# An antibody Fv against a Sphingomonas methyltransferase family protein

The surface this antibody covers combines a short helix, the loop after it, a nearby nonpolar patch and a stretch near the N-terminus. It belongs to a protein-L-isoaspartate O-methyltransferase family protein from Sphingomonas, and the sequence may represent just one domain.

Target sequence: MTVQTPIPDFAAARAAMVESQLRPQGVTDPAVLDAMGSVPREKFLPPRTRPLAYVDRAVLMGDGRFLPAPAVLGSLLTQMMP

Starting Fv: VH: QVQLVQSGAEVKKPGSSVKVSCKASGGTFILFNISWVRQAPGQGLEWMGSIFILIDYTNYAQKFQGRVTITADESTSTAYMELSSLRSEDTAVYYCARLYFSILAHWGQGTLVTVSS VL: DIQMTQSPSSVSASVGDRVTITCRASQGISIHLNWYQQKPGKAPKLLIYAADKLESGVPSRFSGSGSGTDFTLTISSLQPEDFATYYCQQNYNEYTFGQGTKVEIK

Computed backbone of the complex, before any changes:
């Protein structure tokens, strides 16, 4: 007996992350915004922390490492751009 | 303007593998997210998987898990899709497409792969 | 796991007709629904994204509506270049296409 669990609206959260976290904090490079607006952060997280995928802070991954806060990652990617 | 140019048509025997290429231009390739979608003759579109190049992360459709491998080569700005253990039902046009804010916005011209004995 | 069901499978229409195509998702997908046009021998072309947003360069006779599970693509006045197959596609979780709707000249 398997009951289908509703999937959180991660697509909306990802779009909101671009507009509410990245742009206001100075992450404005179109290629960086596109990449971050497409990468499914929730797929990197275990079920327990998956709902936190798009909060503006680092989130514990299942292997003891942290997925960086969106604005931190966006700023790092911007600095790596030539 | 992003452009995706795919390798040419291929004819393959059952049981073999095929590797289709997708050369990208018009942007910063390492930041591209590339998906592969196929279409059997007279049939609909079927997503196979996506690669997020910077982080080397691939997400495969469950149907193709174990048979498909999606890779990218930064030095040539080229993505690849390899499908193994080919069967006649794998005859299809294979498209690469670039995600733009999670939307399949830019498509390659397609590559016909024919599997016959 | 999200299945997309299009209706009708095909439609015969005349130039100038209003054509309506529907798409139903097997679960709620909010507005994360896109529409594509595909002509024979060509790659799909994005028409509508986020349920109702018109892609740049797409004629204004195309429009989309809906949210949740039920979505509609409308061509207000069919033109000769609109004879094609149309696909809906969800991007709420991964990617799933509807089976397509072929629009033919009567």
């Amino acid at each position: 007996m398997t009951v289908q669990t509703p999937i959180p609206d991660f697509a909306a959260a990802r779009a909101a992350m671009v507009e509410s976290q990245l742009r206001p904090q100075g992450v404005t490079d179109p290629a960086v915004l596109d990449a971050m607006g497409s990468v499914p952060r929730e797929k990197f997280l275990p079920p327990r922390t998956r709902p936190l995928a798009y909060v503006d802070r680092a989130v514990l991954m299942g292997d003891g490492r942290f997925l960086p806060a969106p604005a931190v990652l966006g700023s790092l990617l911007t600095q790596m751009m030539p | 303007q992003v452009q995706l140019v795919q390798s040419g048509a291929e004819v393959k025997k059952p049981g073999s593998s095929v590797k289709v290429s997708c050369k990208a231009s018009g942007g910063t390739f390492i930041l591209f997210n590339i998906s592969w979608v196929r279409q059997a003759p007279g049939q609909g579109l079927e997503w196979m998987g996506s690669i997020f190049i910077l982080i080397d992360y691939t997400n495969y459709a469950q149907k193709f898990q174990g048979r498909v491998t999606i890779t990218a080569d930064e030095s040539t700005s080229t993505a690849y899709m390899e499908l193994s253990s080919l069967r006649s039902e794998d005859t299809a046009v294979y498209y690469c497409a670039r995600l733009y804010f999670s939307i399949l916005a830019h498509w390659g011209q397609g590559t016909l792969v024919t599997v016959s004995s | 796991d999200i299945q997309m069901t299009q209706s009708p499978s095909s439609v015969s229409a005349s130039v100038g007709d209003r054509v309506t195509i529907t798409c139903r998702a097997s679960q709620g997908i909010s507005i994360h629904l896109n529409w594509y046009q595909q002509k024979p021998g060509k790659a799909p072309k994005l028409l509508i994204y986020a349920a109702d947003k018109l892609e740049s360069g797409v004629p204004s006779r195309f429009s989309g509506s809906g949210s949740g599970t039920d979505f509609t693509l409308t061509i207000s006045s069919l033109q000769p270049e609109d004879f094609a197959t149309y696909y809906c596609q969800q991007n709420y979780n991964e990617y799933t296409f509807g089976q397509g709707t072929k629009v033919e000249i009567k």

Every structure and binding effect described here is a computed prediction, not a measurement. Antibody residues are marked HC (heavy chain) or LC (light chain) and numbered sequentially along each chain; unmarked residues are the target's. Each design is made from and compared with the reference, the best design so far, and replaces it only if predicted to bind better.

## The light-chain edge and the heavy-chain nonpolar contacts

How does LC Tyr92 to Trp affect complex formation?

Result: It is predicted to be essentially unaffected. In CDR-L3, the tyrosine lies against Ile7 and Asp9 and hydrogen-bonds to the Ile7 backbone. Tryptophan loses that bond but also reaches Pro8, so its broader ring may compensate. The starting design remains the reference.

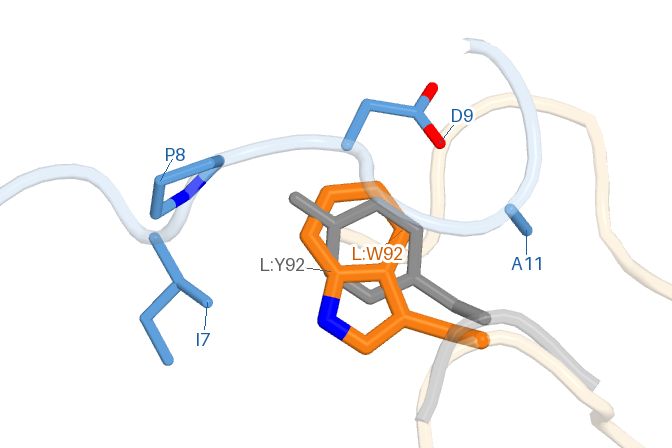
LC Tyr92 to Trp beside target Ile7, Pro8 and Asp9, with the old side chain gray, the new one orange and target residues blue. Each close-up shows one of several predicted models, with close polar atoms joined by dashes; a bond that most other predictions lack is treated as absent in the text.

What is the expected outcome of HC Ile55 to Val with LC Asn93 to Gly?

Result: Probably diminished binding. The isoleucine, in CDR-H2, touches Phe44, while the asparagine meets Ile7 and hydrogen-bonds to Lys43. Both substitutions remove atoms that could make these contacts, but the variant cannot be placed reliably, so the cause is uncertain.

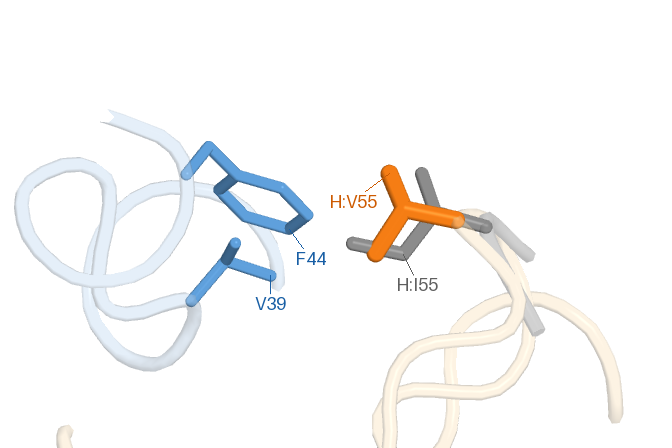
HC Ile55 to Val near target Val39 and Phe44.

Should HC Leu31 to Trp and LC His32 to Leu go into affinity maturation?

Result: No; they are predicted to undermine binding severely. The CDR-H1 leucine nestles among Ala31, Val32, Ala35 and Met81, where tryptophan may be too bulky. The CDR-L1 histidine hydrogen-bonds to Asp9, which a leucine side chain cannot do. No dependable pose is available to test either explanation.

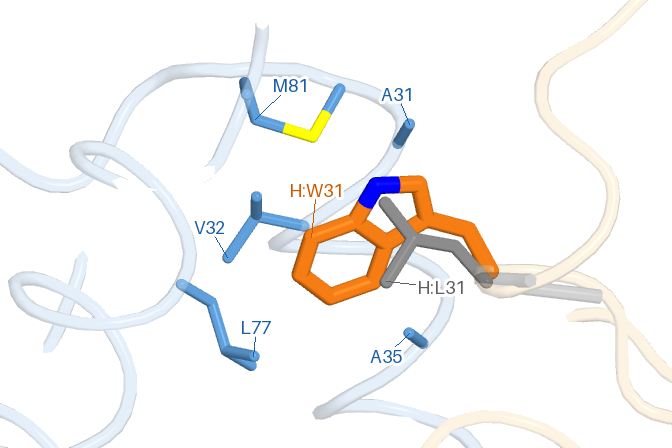
HC Leu31 to Trp, laid onto the earlier design's pose, with target Ala31, Val32, Ala35, Leu77 and Met81.

How do LC Tyr92 to Arg and LC Asn93 to His affect complex formation?

Result: It is predicted to be disfavoured. The original pair covers Ile7 and hydrogen-bonds to its backbone and to Lys43. Added positive charge may sit poorly near that lysine, although the variant's position on the target is unresolved.

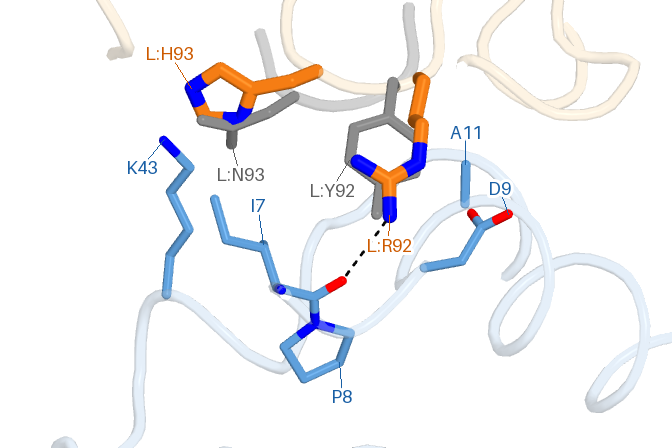
LC Tyr92 to Arg and LC Asn93 to His near target Ile7, Asp9 and Lys43.

What is the expected outcome of HC Phe101 to Ser?

Result: Probably diminished binding. This CDR-H3 ring rests on Val18, Leu33 and Asp34, while its backbone hydrogen-bonds to Asp34 and Ser38. Serine plausibly gives up the packing with nothing to offset the loss, though the model settles on no clear arrangement.

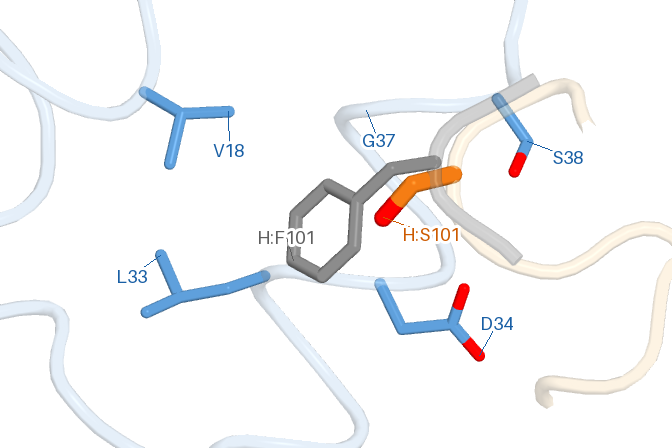
HC Phe101 to Ser with target Val18, Leu33, Asp34 and Ser38.

## Around Lys43, Phe44 and the helix

Should HC Tyr57 to Phe go into affinity maturation?

Result: Yes; it is predicted to boost binding, and this design becomes the reference. Both rings lie against Lys43 and Phe44 from CDR-H2, so the contacts do not explain the gain. Possibly this site prefers a purely nonpolar side chain to one whose hydroxyl must shed water.

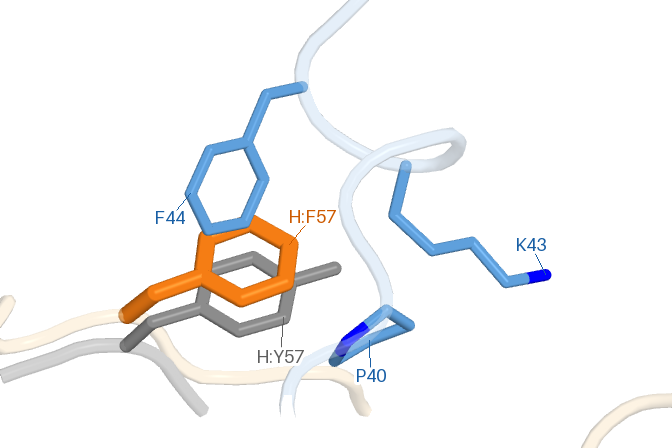
HC Tyr57 to Phe beside target Pro40, Lys43 and Phe44.

How do HC Tyr100 to Arg and LC Glu94 to Asp affect complex formation?

Result: It is predicted to be favoured, and both are carried forward. The tyrosine leans on Asp34, whereas arginine only grazes Asp34 and Ser38. The shorter LC acid keeps the salt bridge to Lys43, and HC Phe101 now also reaches Gly37. Positive charge near Asp34 might help, but neither substitution can be credited separately.

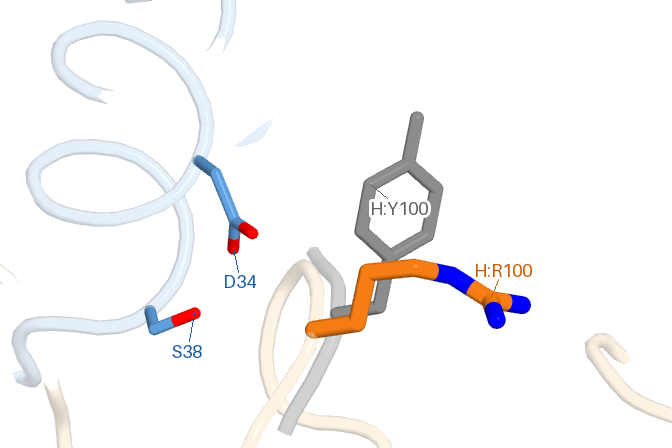
HC Tyr100 to Arg near target Asp34 and Ser38.

What is the expected outcome of HC Leu31 to Pro with HC Asp56 to Ser?

Result: Probably diminished binding. The leucine now spans Ala31, Val32, Ala35, Leu77 and Met81, and proline retains only Met81. The aspartate merely brushes Arg65, and serine has no lasting contact. Lost nonpolar packing is the likelier cause, though the two changes are not separated.

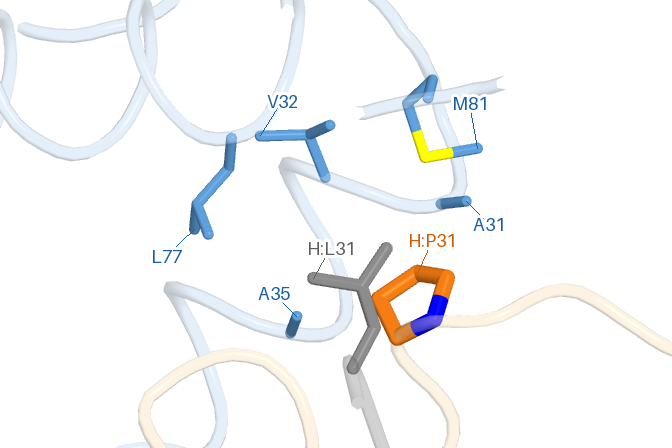
HC Leu31 to Pro with target Ala31, Val32, Ala35, Leu77 and Met81.

Should HC Phe57 to Leu and LC Asn93 to Asp go into affinity maturation?

Result: Yes; they are predicted to boost binding greatly, giving a new reference. Leucine keeps Phe44 and trades Lys43 for Met61. Aspartate turns a hydrogen bond to Lys43 into a salt bridge, alongside that of LC Asp94. HC Phe52 and HC Asn59 also reach Phe44, and HC Leu54 reaches Val39. Closer packing and charge pairing may both contribute.

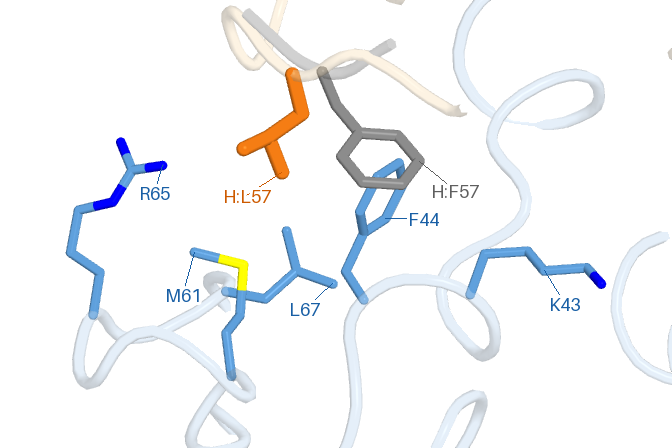
HC Phe57 to Leu with target Lys43, Phe44 and Met61.

## The helix and the loop that follows it

How does HC Leu54 to Tyr affect complex formation?

Result: It is predicted to be about the same, so leucine stays. From CDR-H2, it touches Ala35, Val39 and Leu77. Tyrosine keeps these and adds Met36 and Leu73, while HC Phe52 loses Ser38. There seems to be room for a ring, but no net reward.

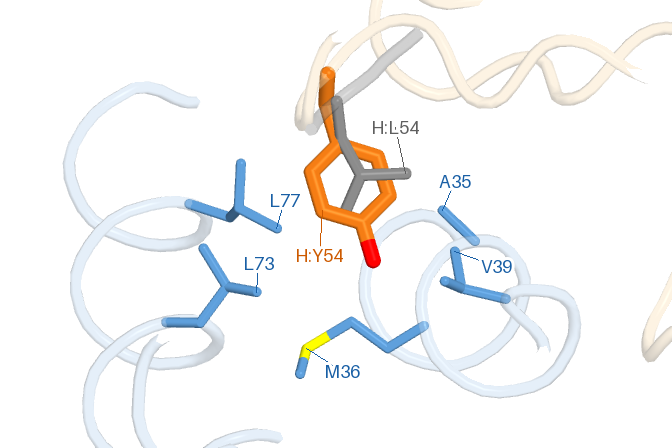
HC Leu54 to Tyr among target Ala35, Met36, Val39, Leu73 and Leu77.

What is the expected outcome of HC Thr28 to Ser with HC Phe52 to Lys?

Result: Probably much diminished binding. The CDR-H1 threonine touches Met81, and the CDR-H2 phenylalanine covers Ser38, Val39, Pro40 and Phe44. Burying a charge against that largely nonpolar surface could be costly, but the variant yields no trustworthy structure.

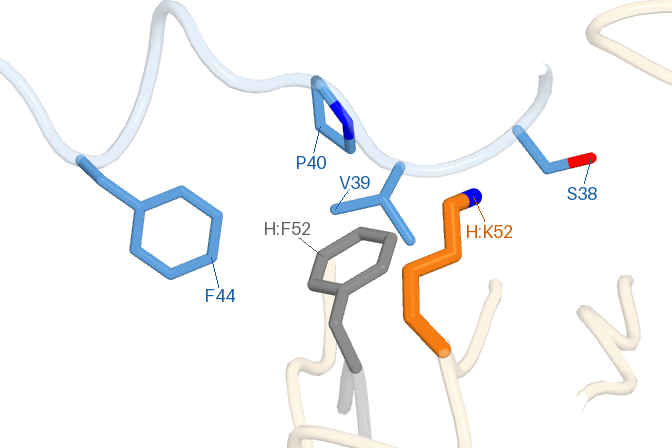
HC Phe52 to Lys with target Ser38, Val39, Pro40 and Phe44.

Should HC Asn33 to His and HC Phe101 to His go into affinity maturation?

Result: No; they are predicted to undermine binding severely. The CDR-H1 asparagine touches Ser38 and hydrogen-bonds to the Ala35 backbone. Its replacement bonds to the Ser38 backbone instead, and HC Phe52 loses Ser38, Pro40 and Phe44, suggesting crowding. HC His101 hydrogen-bonds to Asp34 but gives up Val18 and Gly37.

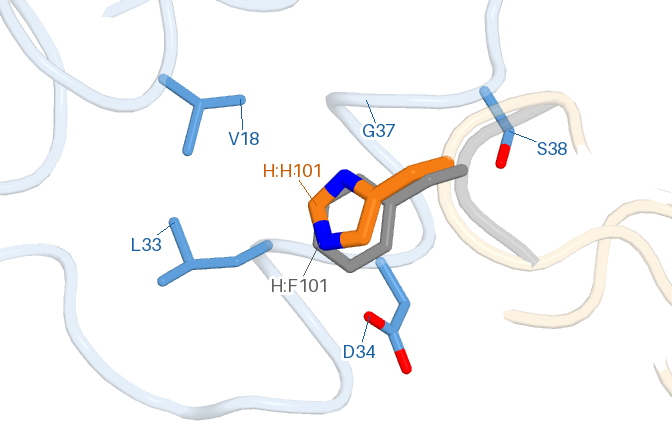
HC Phe101 to His with target Val18, Leu33, Asp34 and Gly37.

How do HC Phe101 to Asp and LC His32 to Arg affect complex formation?

Result: It is predicted to be largely unaffected, and the reference stands. Aspartate loses the ring's packing but keeps the backbone bonds to Asp34 and Ser38. Arginine still touches Ala11 but drops the Asp9 bond. Elsewhere, new contacts with Leu73 and Met80 accompany the loss of the HC Arg98 salt bridge to Asp34 and the HC Ser102 bond to Arg14. The contacts do not readily explain this tolerance, which shows that the ring is not always required.

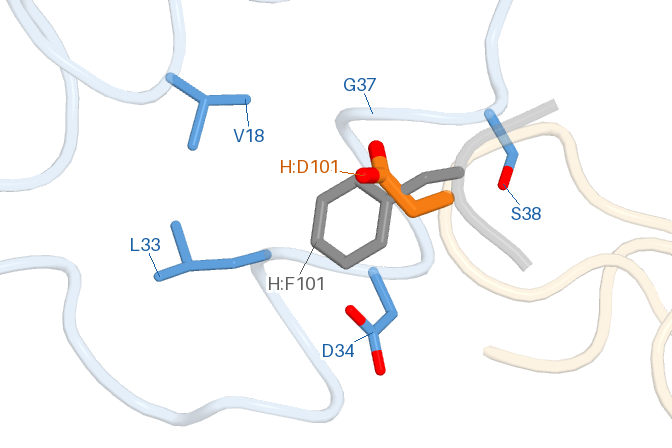
HC Phe101 to Asp with target Val18, Leu33, Asp34 and Ser38.

What is the expected outcome of HC Phe52 to Trp with HC Phe101 to Tyr?

Result: Probably much diminished binding. Tryptophan keeps Val39, Pro40 and Phe44 and bonds to the Ser38 backbone. Tyrosine loses Val18 and the backbone bond to Ser38, and HC Asn33 loses its bond to Ala35. Together, the larger rings may disturb a close fit.

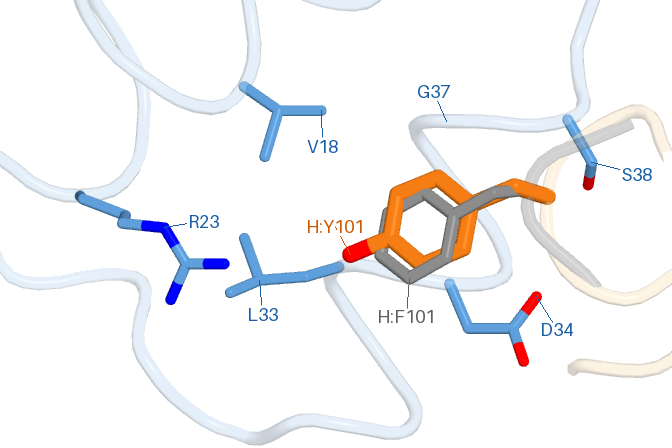
HC Phe101 to Tyr with target Val18, Leu33, Asp34 and Ser38.

Should HC Asn33 to Phe and HC Leu99 to Val go into affinity maturation?

Result: No; a steep fall in binding is predicted. Phenylalanine meets Ser38 and Pro40 but cannot make the Ala35 hydrogen bond. In CDR-H3, valine only skims Ser38, where leucine rested. HC Phe52 again leaves Ser38, Pro40 and Phe44 for Ala35, as though displaced by the new ring.

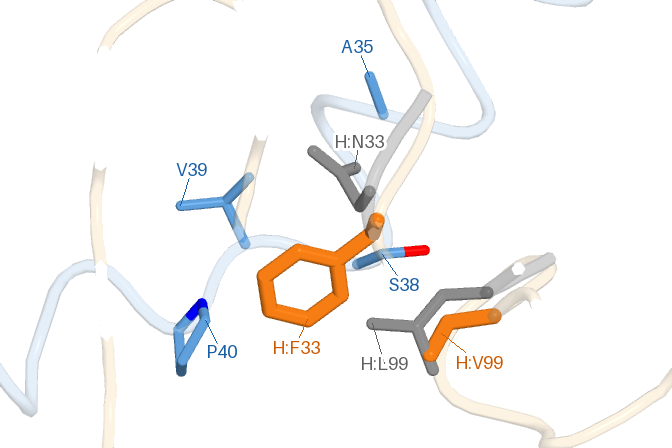
HC Asn33 to Phe and HC Leu99 to Val near target Ala35, Ser38 and Pro40.

## The Phe44 patch and the Arg14 side

How do HC Leu57 to Tyr and LC His32 to Tyr affect complex formation?

Result: It is predicted to be strongly disfavoured. HC Tyr57 exchanges Met61 for Lys43, bonding to its backbone, while HC Phe52 loses Phe44 and HC Leu54 loses Val39. LC Tyr32 swaps the Asp9 bond for bonds to the Ala11 and Ala12 backbone. The new hydrogen bonds apparently fail to repay what is lost.

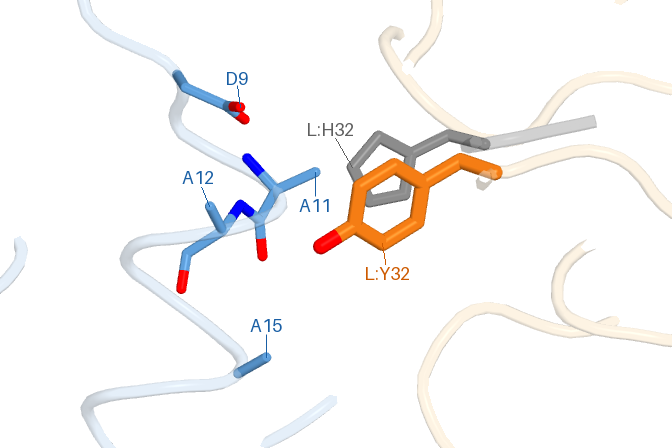
LC His32 to Tyr beside target Asp9, Ala11 and Ala12.

What is the expected outcome of HC Asn33 to Tyr with HC Ser102 to Glu?

Result: Probably much diminished binding. In CDR-H3, glutamate turns serine's hydrogen bond to Arg14 into a salt bridge but loses the bond to the Gly37 backbone. Tyrosine forfeits the Ala35 bond and covers Ser38, Val39 and Pro40. HC Phe52 shifts as before, again pointing to crowding at HC position 33.

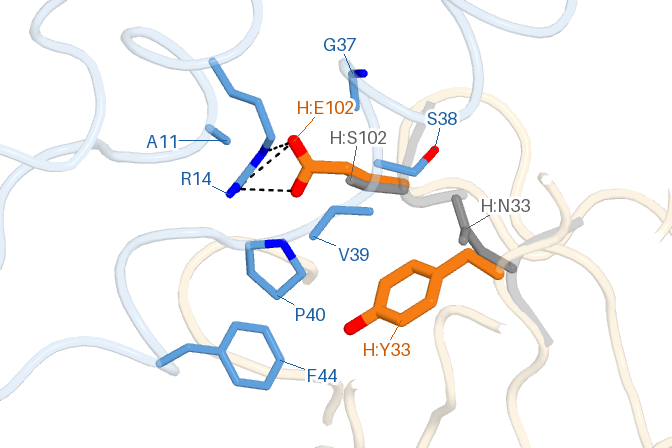
HC Ser102 to Glu and HC Asn33 to Tyr with target Arg14, Gly37, Ser38 and Pro40.

Should HC Leu57 to Phe and HC Phe101 to Met go into affinity maturation?

Result: No; they are predicted to undermine binding. Methionine keeps Val18, Gly37 and both backbone bonds, trading Leu33 for Ala15. HC Phe57 exchanges Met61 for Lys43, and HC Phe52 and HC Leu54 again lose Phe44 and Val39, respectively. This suggests that leucine lets its neighbours settle closer, although methionine may share the blame.

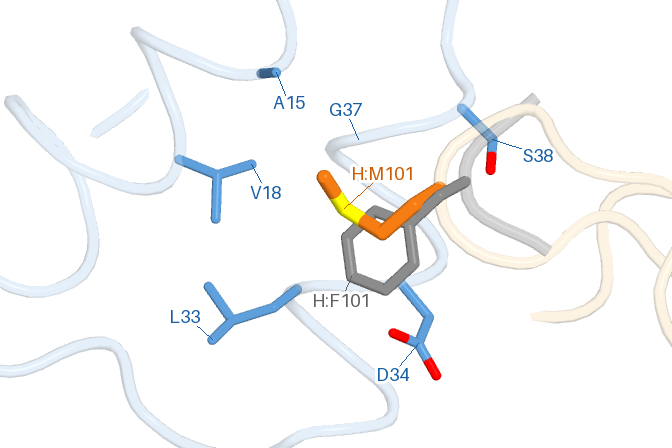
HC Phe101 to Met with target Ala15, Val18, Leu33 and Asp34.

## What this surface wants

The best design overall carries HC Tyr57 to Leu, HC Tyr100 to Arg, LC Asn93 to Asp and LC Glu94 to Asp. It is predicted to bind far better than the start, with a confidently modelled interface.

Final Fv: VH: QVQLVQSGAEVKKPGSSVKVSCKASGGTFILFNISWVRQAPGQGLEWMGSIFILIDLTNYAQKFQGRVTITADESTSTAYMELSSLRSEDTAVYYCARLRFSILAHWGQGTLVTVSS VL: DIQMTQSPSSVSASVGDRVTITCRASQGISIHLNWYQQKPGKAPKLLIYAADKLESGVPSRFSGSGSGTDFTLTISSLQPEDFATYYCQQNYDDYTFGQGTKVEIK

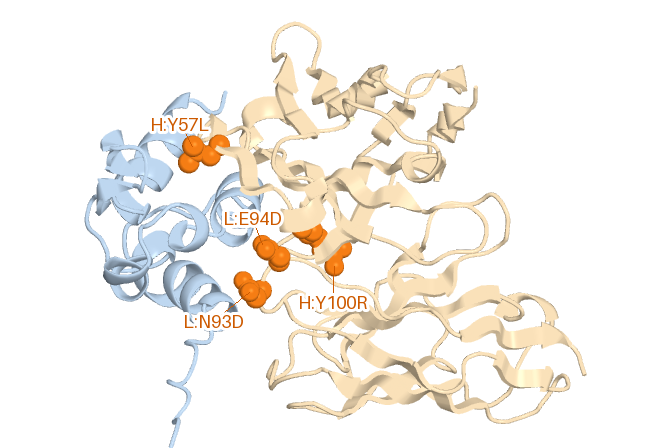
The final complex, with the target pale blue, the antibody pale orange and side chains that differ from the start as orange spheres.

The predictions favour well-fitted nonpolar side chains: HC Leu31 between the helix and Met81, HC Phe52 over Val39, Pro40 and Phe44, and HC Leu57 against Phe44 and Met61. HC position 54 accepts leucine or tyrosine. Phenylalanine is the best-supported choice at HC position 101, although aspartate is tolerated alongside LC Arg32.

Around this core, they favour LC Asp93 and LC Asp94 facing Lys43, and HC Arg98 paired with Asp34, with HC Arg100 nearby. Small polar HC Asn33 and HC Ser102 supply hydrogen bonds to the target backbone, while LC His32 and LC Tyr92 hold the N-terminal stretch.

The predictions argue against rings at HC position 33, a return to aromatics at HC 57, lysine or tryptophan at HC 52, proline or tryptophan at HC 31, and serine at HC 101. Most of these warnings come from paired substitutions, so blame on any single residue remains an inference.